# Mutating a minibinder against a DUF5615 domain-containing protein

The target is a DUF5615 domain-containing protein from Pedobacter psychrophilus.

Target sequence: MPNQNFTDDNEILKFALEENRIVITKDSDFLDSYLLKSEPKKLLLIRTGNITNQMLLKIFSDKLEIITKLISESNLVEVTQNFIIQHK

Starting binder sequence: QVEFDADNGTLTFARTKGSRRGLLIAAFLDRVLRELEEAIERGDPSYEKKKRQFIRLFKAFLEALERE

Computed backbone of the complex, before any changes:
Amino acid sequence: MPNQNFTDDNEILKFALEENRIVITKDSDFLDSYLLKSEPKKLLLIRTGNITNQMLLKIFSDKLEIITKLISESNLVEVTQNFIIQHK
Amino acid sequence: QVEFDADNGTLTFARTKGSRRGLLIAAFLDRVLRELEEAIERGDPSYEKKKRQFIRLFKAFLEALERE
Repeated sequence: MPNQNFTDDNEILKFALEENRIVITKDSDFLDSYLLKSEPKKLLLIRTGNITNQMLLKIFSDKLEIITKLISESNLVEVTQNFIIQHK
Repeated sequence: QVEFDADNGTLTFARTKGSRRGLLIAAFLDRVLRELEEAIERGDPSYEKKKRQFIRLFKAFLEALERE
């Protein structure tokens, strides 16, 4: 079966690595790849659970300055409903 | 369809499953995040404009995740 309607995870990671881009995702498979292969180089992981899109937008709107600073300083940042967690 | 223009960092949404579409937005968001960081560091009055740009793009990302 062809996957031409979807971009494969490995192709996305390769592009992010080649372009030195931050991967922003809810998908923990990218955390696994970050931990095991150091790909992507920078990961912003959304771990808010089942909240509305309005609430998630509010979190980012309220915390965007902190999120931006932390991802510039570290390679792994986690966003939850209550906290922004910087990892090294 | 989701297409990525590497030269401009512009994303075109297509049908995808799960959070993979969110990753395709990341390239353009990365550029906006860098500009936002610079604006914060300098106290640049354009910070609010760059923040609004990020939120609009992030909303588009969330809407893309809801489609099938």

Every structure and binding effect described here was predicted by computer, not measured.

## Candidate 1

With A6S/K51R/F58R in the binder, the first candidate scored below the starting design. Neither could be placed reliably on the target, so contacts could not explain the difference. The starting sequence remained the working design.

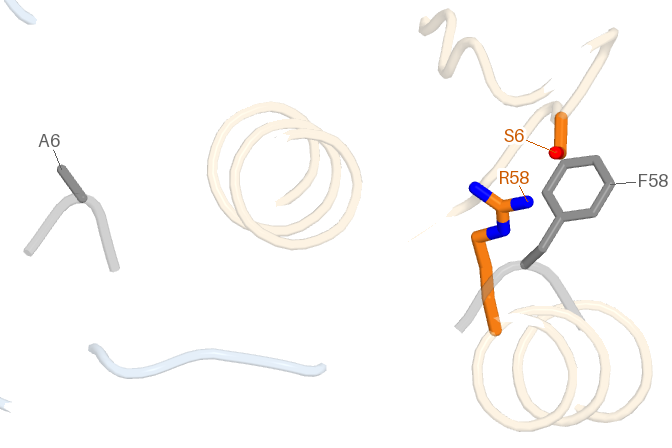
Binder mutations F58R and A6S are overlaid with no target residue near enough to draw, in the close-up colours of gray for old side chains, orange for new and blue for the target. The close-ups each come from a single predicted structure, whose polar contacts are dashed; the text counts only contacts that most of the models share.

## Candidate 2

L23I/E66L left predicted binding about unchanged. One mutation rearranged a hydrophobic loop side chain, and the other removed a charge from the second helix. The binding position stayed uncertain, and neither was kept.

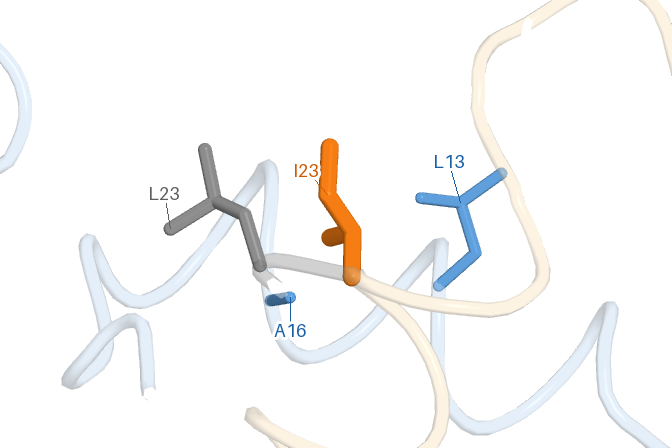
Binder L23I is overlaid near target L13 and A16.

## Candidate 3

F4M/R15L/L62M reduced predicted binding and was dropped. It replaced an aromatic ring, a positive charge and a branched side chain, but with no dependable model of the complex, the loss could not be traced to any of them.

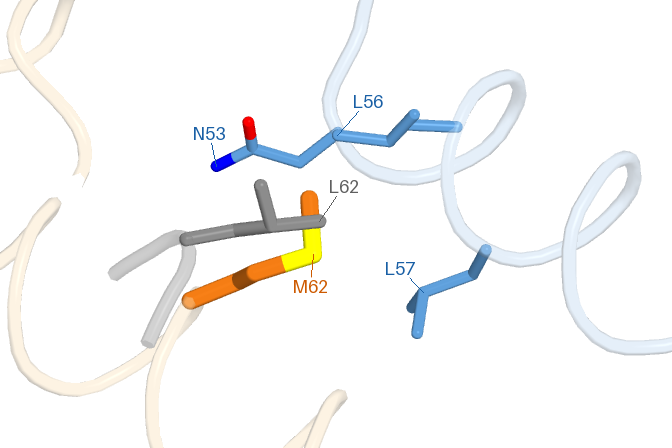
Binder L62M appears with target N53, L56 and L57.

## Candidate 4

The A27S/F61V candidate scored roughly level with the working design. Adding a hydroxyl to the second strand and shrinking a hydrophobic residue in the second helix still left the binder's placement unresolved. The pair was not retained.

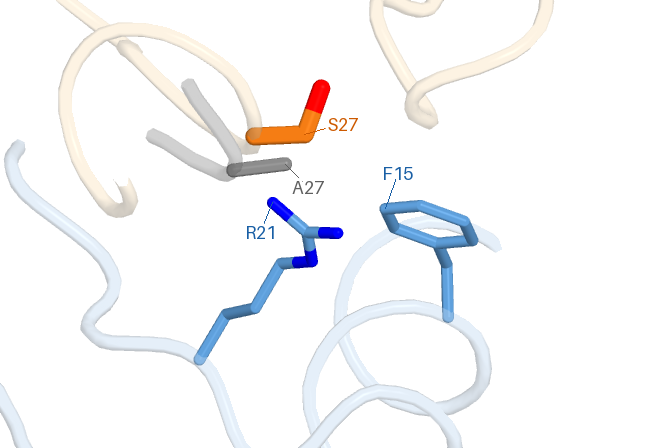
Binder A27S is shown beside target F15 and R21.

## Candidate 5

A14F/I55L improved predicted binding and became the working design. The binder now had a well-defined place on the target. Its F14, in the first strand, lay against target T7, I12 and F15, while its L55, in the second helix, rested on target F60 and S61.

A phenyl ring can cover much more hydrophobic surface than alanine's methyl group, and leucine, branching farther from the backbone, suits helices better than isoleucine. Either change, or both, may have helped anchor the binder.

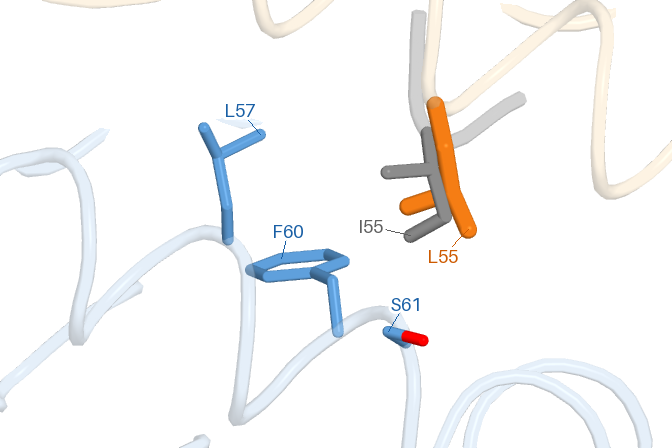
Binder I55L is drawn with target L57, F60 and S61.

## Candidate 6

Predicted binding was essentially unchanged by L11M/L23T, which was not adopted. Binder M11 only grazed target R21, as leucine had. In a binder loop, T23 kept leucine's contact with target D27 but lost target K26, while binder E66 picked up target N53. Neither mutated position seemed to depend much on leucine.

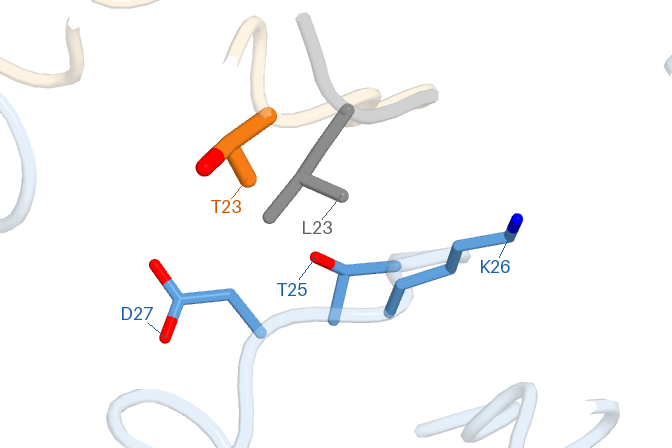
Binder L23T sits near target T25, K26 and D27.

## Candidate 7

F4P/T16R/D30V scored above the working design and replaced it. Binder T16 had leaned on target F30, whereas R16 formed salt bridges with target D9, D27 and D29. Arginine's long reach and positive charge suit such an acidic cluster.

At the start of the binder's first helix, V30 preserved aspartate's backbone hydrogen bond with target N20 and added packing against target N20, R21, I22 and K42. Binder position 4 had no lasting contact before or after. Both R16 and V30 plausibly contributed, though their shares could not be separated.

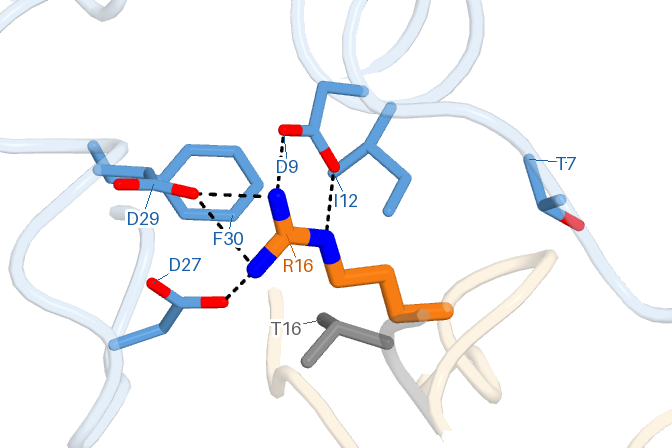
Binder T16R is shown among target T7, D9, I12, D27, D29 and F30.

## Candidate 8

L29F/L33F made little difference to predicted binding and was set aside. Binder F29 lay on target R21 just as leucine had. In the first helix, the larger F33 kept target I22 and I71 and also reached target I24 and T68. However, binder K17 lost its packing on target T7, and binder F58 left target L57, so gains and losses may have cancelled.

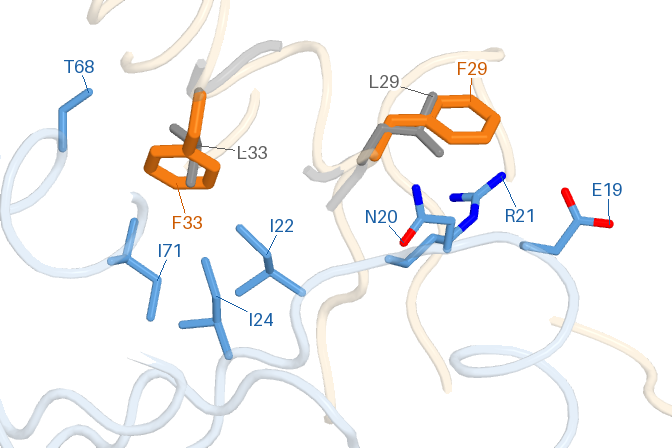
Binder L33F and L29F appear with target E19, N20, R21, I22, I24, T68 and I71.

## Candidate 9

R15K/I25L/E37R scored far below the working design and was discarded. The binder shifted, and its strands lost much of their hold. Binder R15 had packed on target F6 and made a backbone hydrogen bond with target T7, and binder I25 had covered target I12, T25 and F30. Neither replacement held a steady contact, and binder T12 also let go of target F15 and R21.

In the first helix, R37 still touched target S72 but lacked glutamate's hydrogen bond to it and its packing on target K69. Preserving charge at 15 and hydrophobicity at 25 was not enough in this combination, perhaps because shape mattered too.

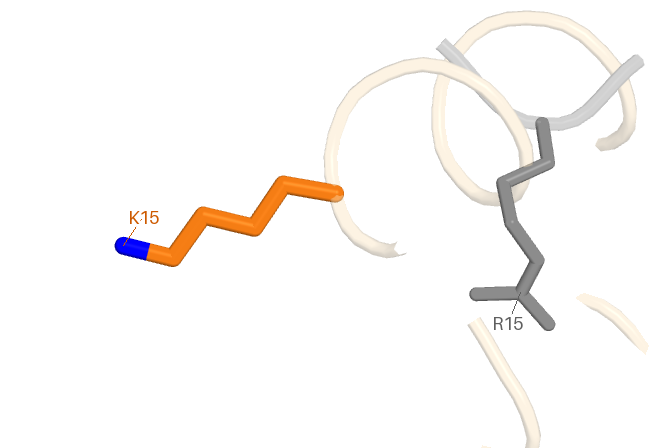
Binder R15K is overlaid with no target residue within drawing range.

## Candidate 10

Predicted binding was reduced by R16N/Y47N, so the working design stood. Binder N16, short and neutral, exchanged the salt bridges to target D9, D27 and D29 for a hydrogen bond to target N5. Binder N47 scarcely reached target E65, where tyrosine had packed.

The binder moved, and its R15 and K17 lost their backbone bonds with target T7. A new salt bridge from binder K51 to target E65 apparently could not compensate.

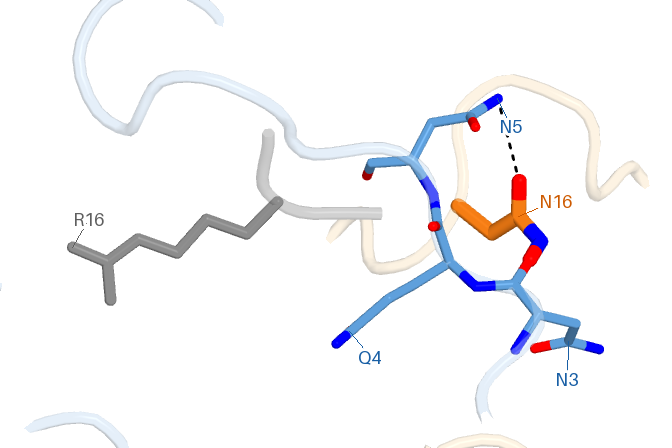
Binder R16N is overlaid near target N3, Q4 and N5.

## Candidate 11

The Q1H/I25V/V30S candidate scored below the working design and was not kept. Binder S30 retained the backbone bond with target N20 but none of valine's packing on target N20, R21, I22 and K42. Like the original aspartate, a polar side chain left that surface unused, a possible cause of the decline.

Binder V25 held target I12 and F30 but lost target T25, and H1 gave up a marginal contact with target Q4.

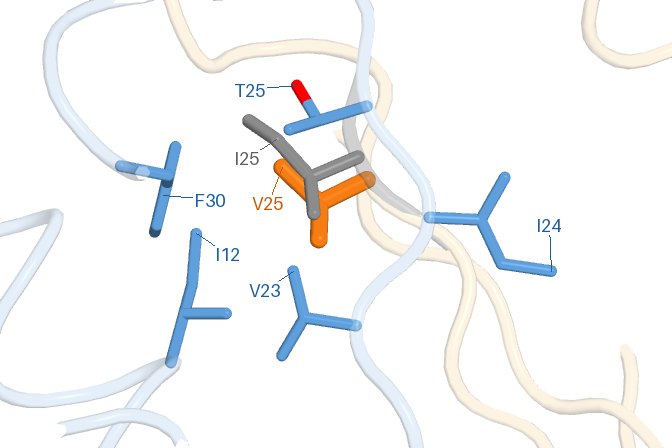
Binder I25V is drawn among target I12, V23, I24, T25 and F30.

## Candidate 12

F54W/F58Y, both in the second helix, reduced predicted binding and was dropped. Binder W54 met target F60 and L64, as phenylalanine had, so its extra bulk reached nothing new. Binder Y58 kept target F60 but lost target L57. Both replacements add polar groups, which may have been poorly accommodated on this hydrophobic face.

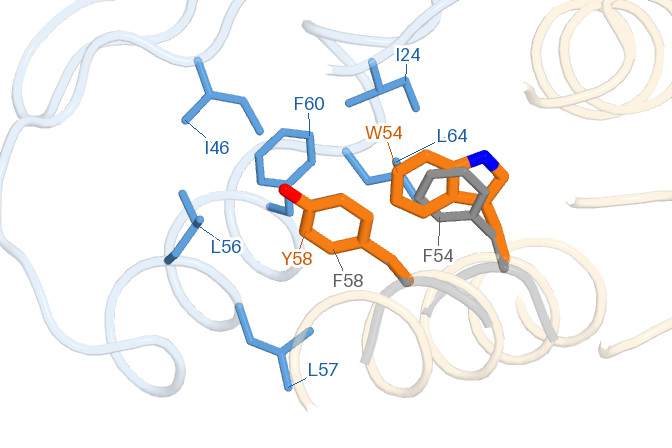
Binder F58Y and F54W are shown with target I24, I46, L56, L57, F60 and L64.

## Candidate 13

With E3D/R16M/I40M, predicted binding was greatly reduced, and the working design stayed. The complex could no longer be modelled reliably. Binder E3 had made no lasting contact, I40 had rested on target E65, and R16 had bridged target D9, D27 and D29. Methionine is long but uncharged, so losing those salt bridges was a likely factor, although the other mutations could have contributed.

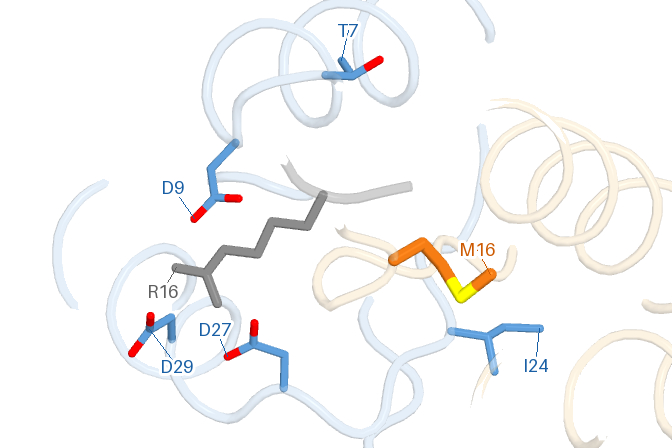
Binder R16M is overlaid beside target T7, D9, I24, D27 and D29.

## Candidate 14

Q1R/V2Y/R67I scored below the working design and was not carried forward. Binder Y2 packed on target F15 in place of valine's backbone hydrogen bond to target Q4, and position 1 moved from brushing target Q4 to brushing target F15. Binder position 67 had no steady partner either way. The binder also shifted, but these peripheral contacts did not clearly explain the loss.

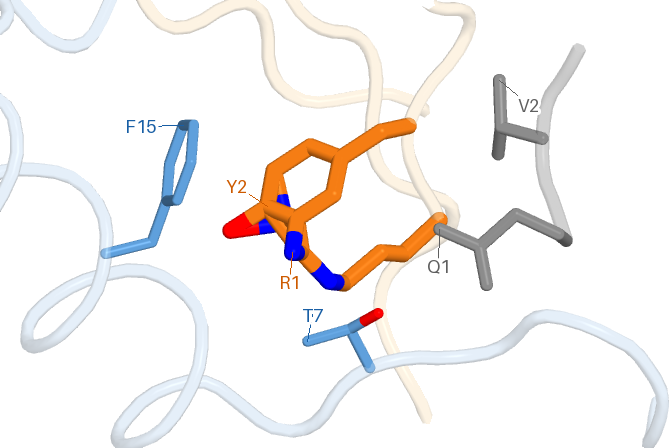
Binder V2Y and Q1R are overlaid near target T7 and F15.

## Candidate 15

Y47T/L55Q reduced predicted binding and was set aside. The short binder T47 no longer reached target E65. Binder Q55 kept target S61 but traded target F60 for L64, and binder E37 lost its hydrogen bond to target S72. A polar amide is a poorer partner than leucine for a phenyl ring, which may have mattered alongside the missing tyrosine.

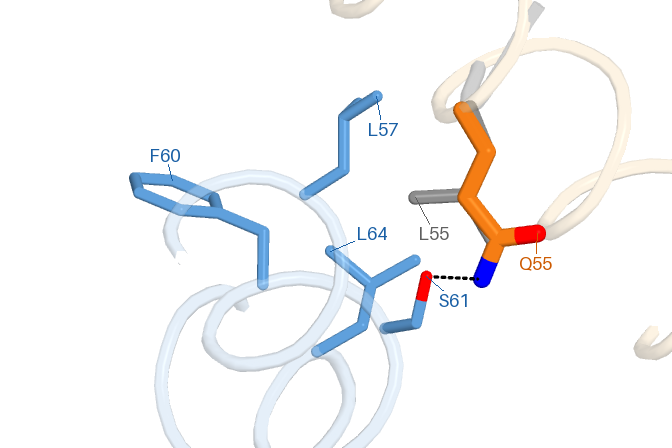
Binder L55Q appears with target L57, F60, S61 and L64.

## Candidate 16

Predicted binding was improved by K17R/I25V, which became the working design. In the binder loop, R17 kept lysine's packing on target F6 and D8 and its backbone bond with target T7, though it no longer packed on T7. It added a salt bridge with target D8 and a hydrogen bond to the backbone of target F6. Arginine's guanidinium group can serve several acceptors at once, which probably helped.

Binder V25 touched target T25 and F30 but lost target I12. Since I25V had also appeared in candidate 11, which scored lower, valine seemed tolerated, with no clear benefit of its own.

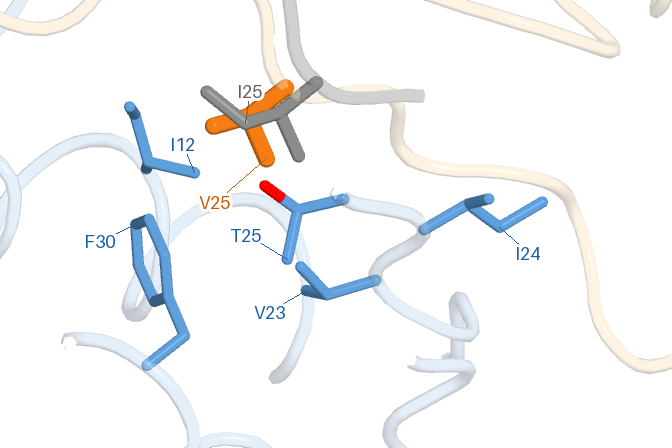
Binder I25V is shown with target I12, V23, I24, T25 and F30.

## Candidate 17

T10P/L36I/I40A scored above the working design and took its place. Each position kept its partners: binder P10 made a backbone hydrogen bond to target R21, I36 packed on target L64 and T68, and A40 touched target E65. Binder R16 lost some packing on target D27. The contacts did not account for the gain, though proline may have stiffened its loop, and alanine favors a helix.

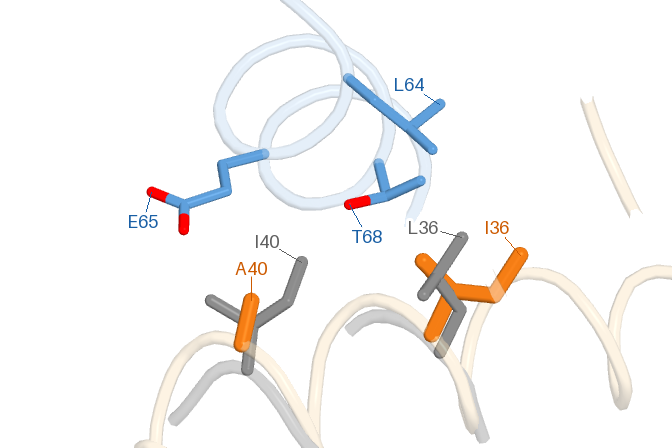
Binder L36I and I40A are drawn against target L64, E65 and T68.

## Candidate 18

L29T/L33M/K59R reduced predicted binding and was not adopted. Binder T29 stayed on target R21, and R59 on target L57, while M33 exchanged target I71 for I22 and T68. The contacts offered no clear cause. Threonine may have covered the arginine's hydrocarbon stem less well than leucine or phenylalanine.

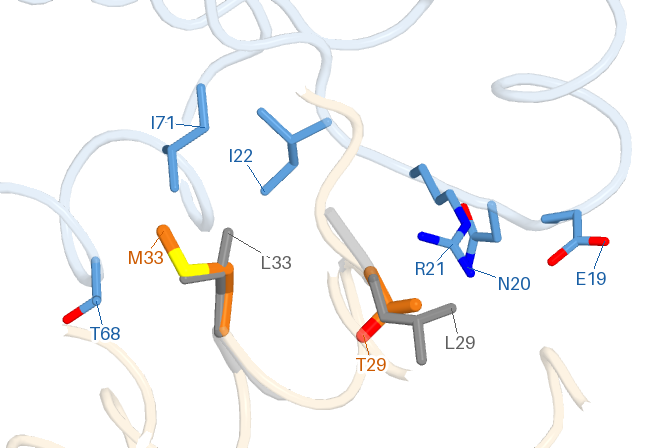
Binder L33M and L29T appear near target E19, N20, R21, I22, T68 and I71.

## Candidate 19

The Q1H/G18R/F28I candidate scored far below the working design, had no dependable placement and was discarded. Binder Q1 and G18 had lacked steady contacts, whereas F28, in the second strand, had made a backbone hydrogen bond with target I22. Isoleucine has the same backbone groups, so any harm from it was probably indirect. Replacing a flexible glycine could also have strained the binder's loop.

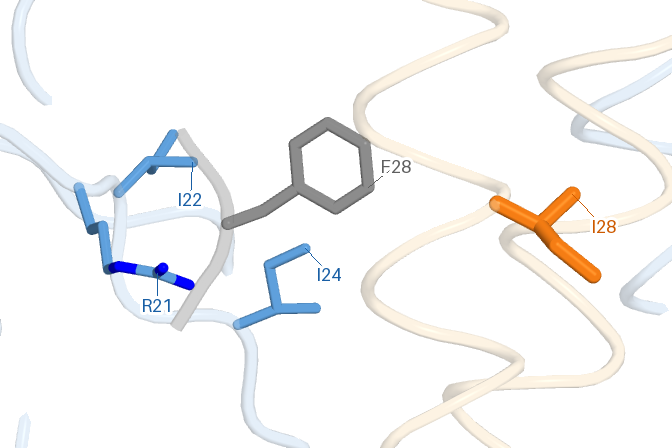
Binder F28I is overlaid beside target R21, I22 and I24.

## What the predictions favor

Candidate 17 was the best design overall. It scored far above the start, with a confidently predicted interface, and carried F4P/T10P/A14F/T16R/K17R/I25V/D30V/L36I/I40A/I55L.

Final binder sequence: QVEPDADNGPLTFFRRRGSRRGLLVAAFLVRVLREIEEAAERGDPSYEKKKRQFLRLFKAFLEALERE

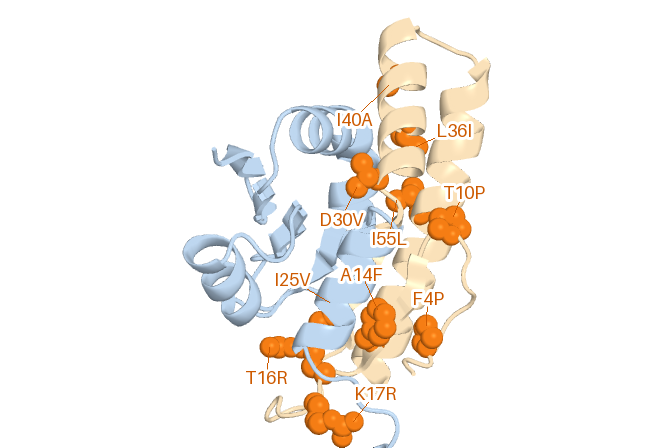
The final complex shows the target in pale blue and the binder in pale orange, with side chains that differ from the start as orange spheres.

Because mutations came in groups, individual preferences remain inferences. The predictions favor backbone pairing of binder A26, F28 and V30 with target I24, I22 and N20, and of binder R15 and R17 with target T7. They favor arginine at binder 16 for target D9, D27 and D29, and at binder 17 for target D8.

The hydrophobic positions appear to need an aromatic ring at binder 14 against target I12 and F15, isoleucine or valine at 25 against target F30, and valine at 30 beside target I22. Binder F54, L55 and F58 supply nonpolar cover for target F60, with L62 on target L56 and L57, L33 on target I71, and I36 on target L64 and T68. Binder Y47 rests on target E65.

The predictions argue against neutral residues at binder 16, polar ones at 30 or 55, short ones at 47, and larger, more polar rings at 54 and 58. They also advise caution with binder R15, G18, I25L and F28, all involved in large losses. Extra contacts alone did not guarantee better predicted binding.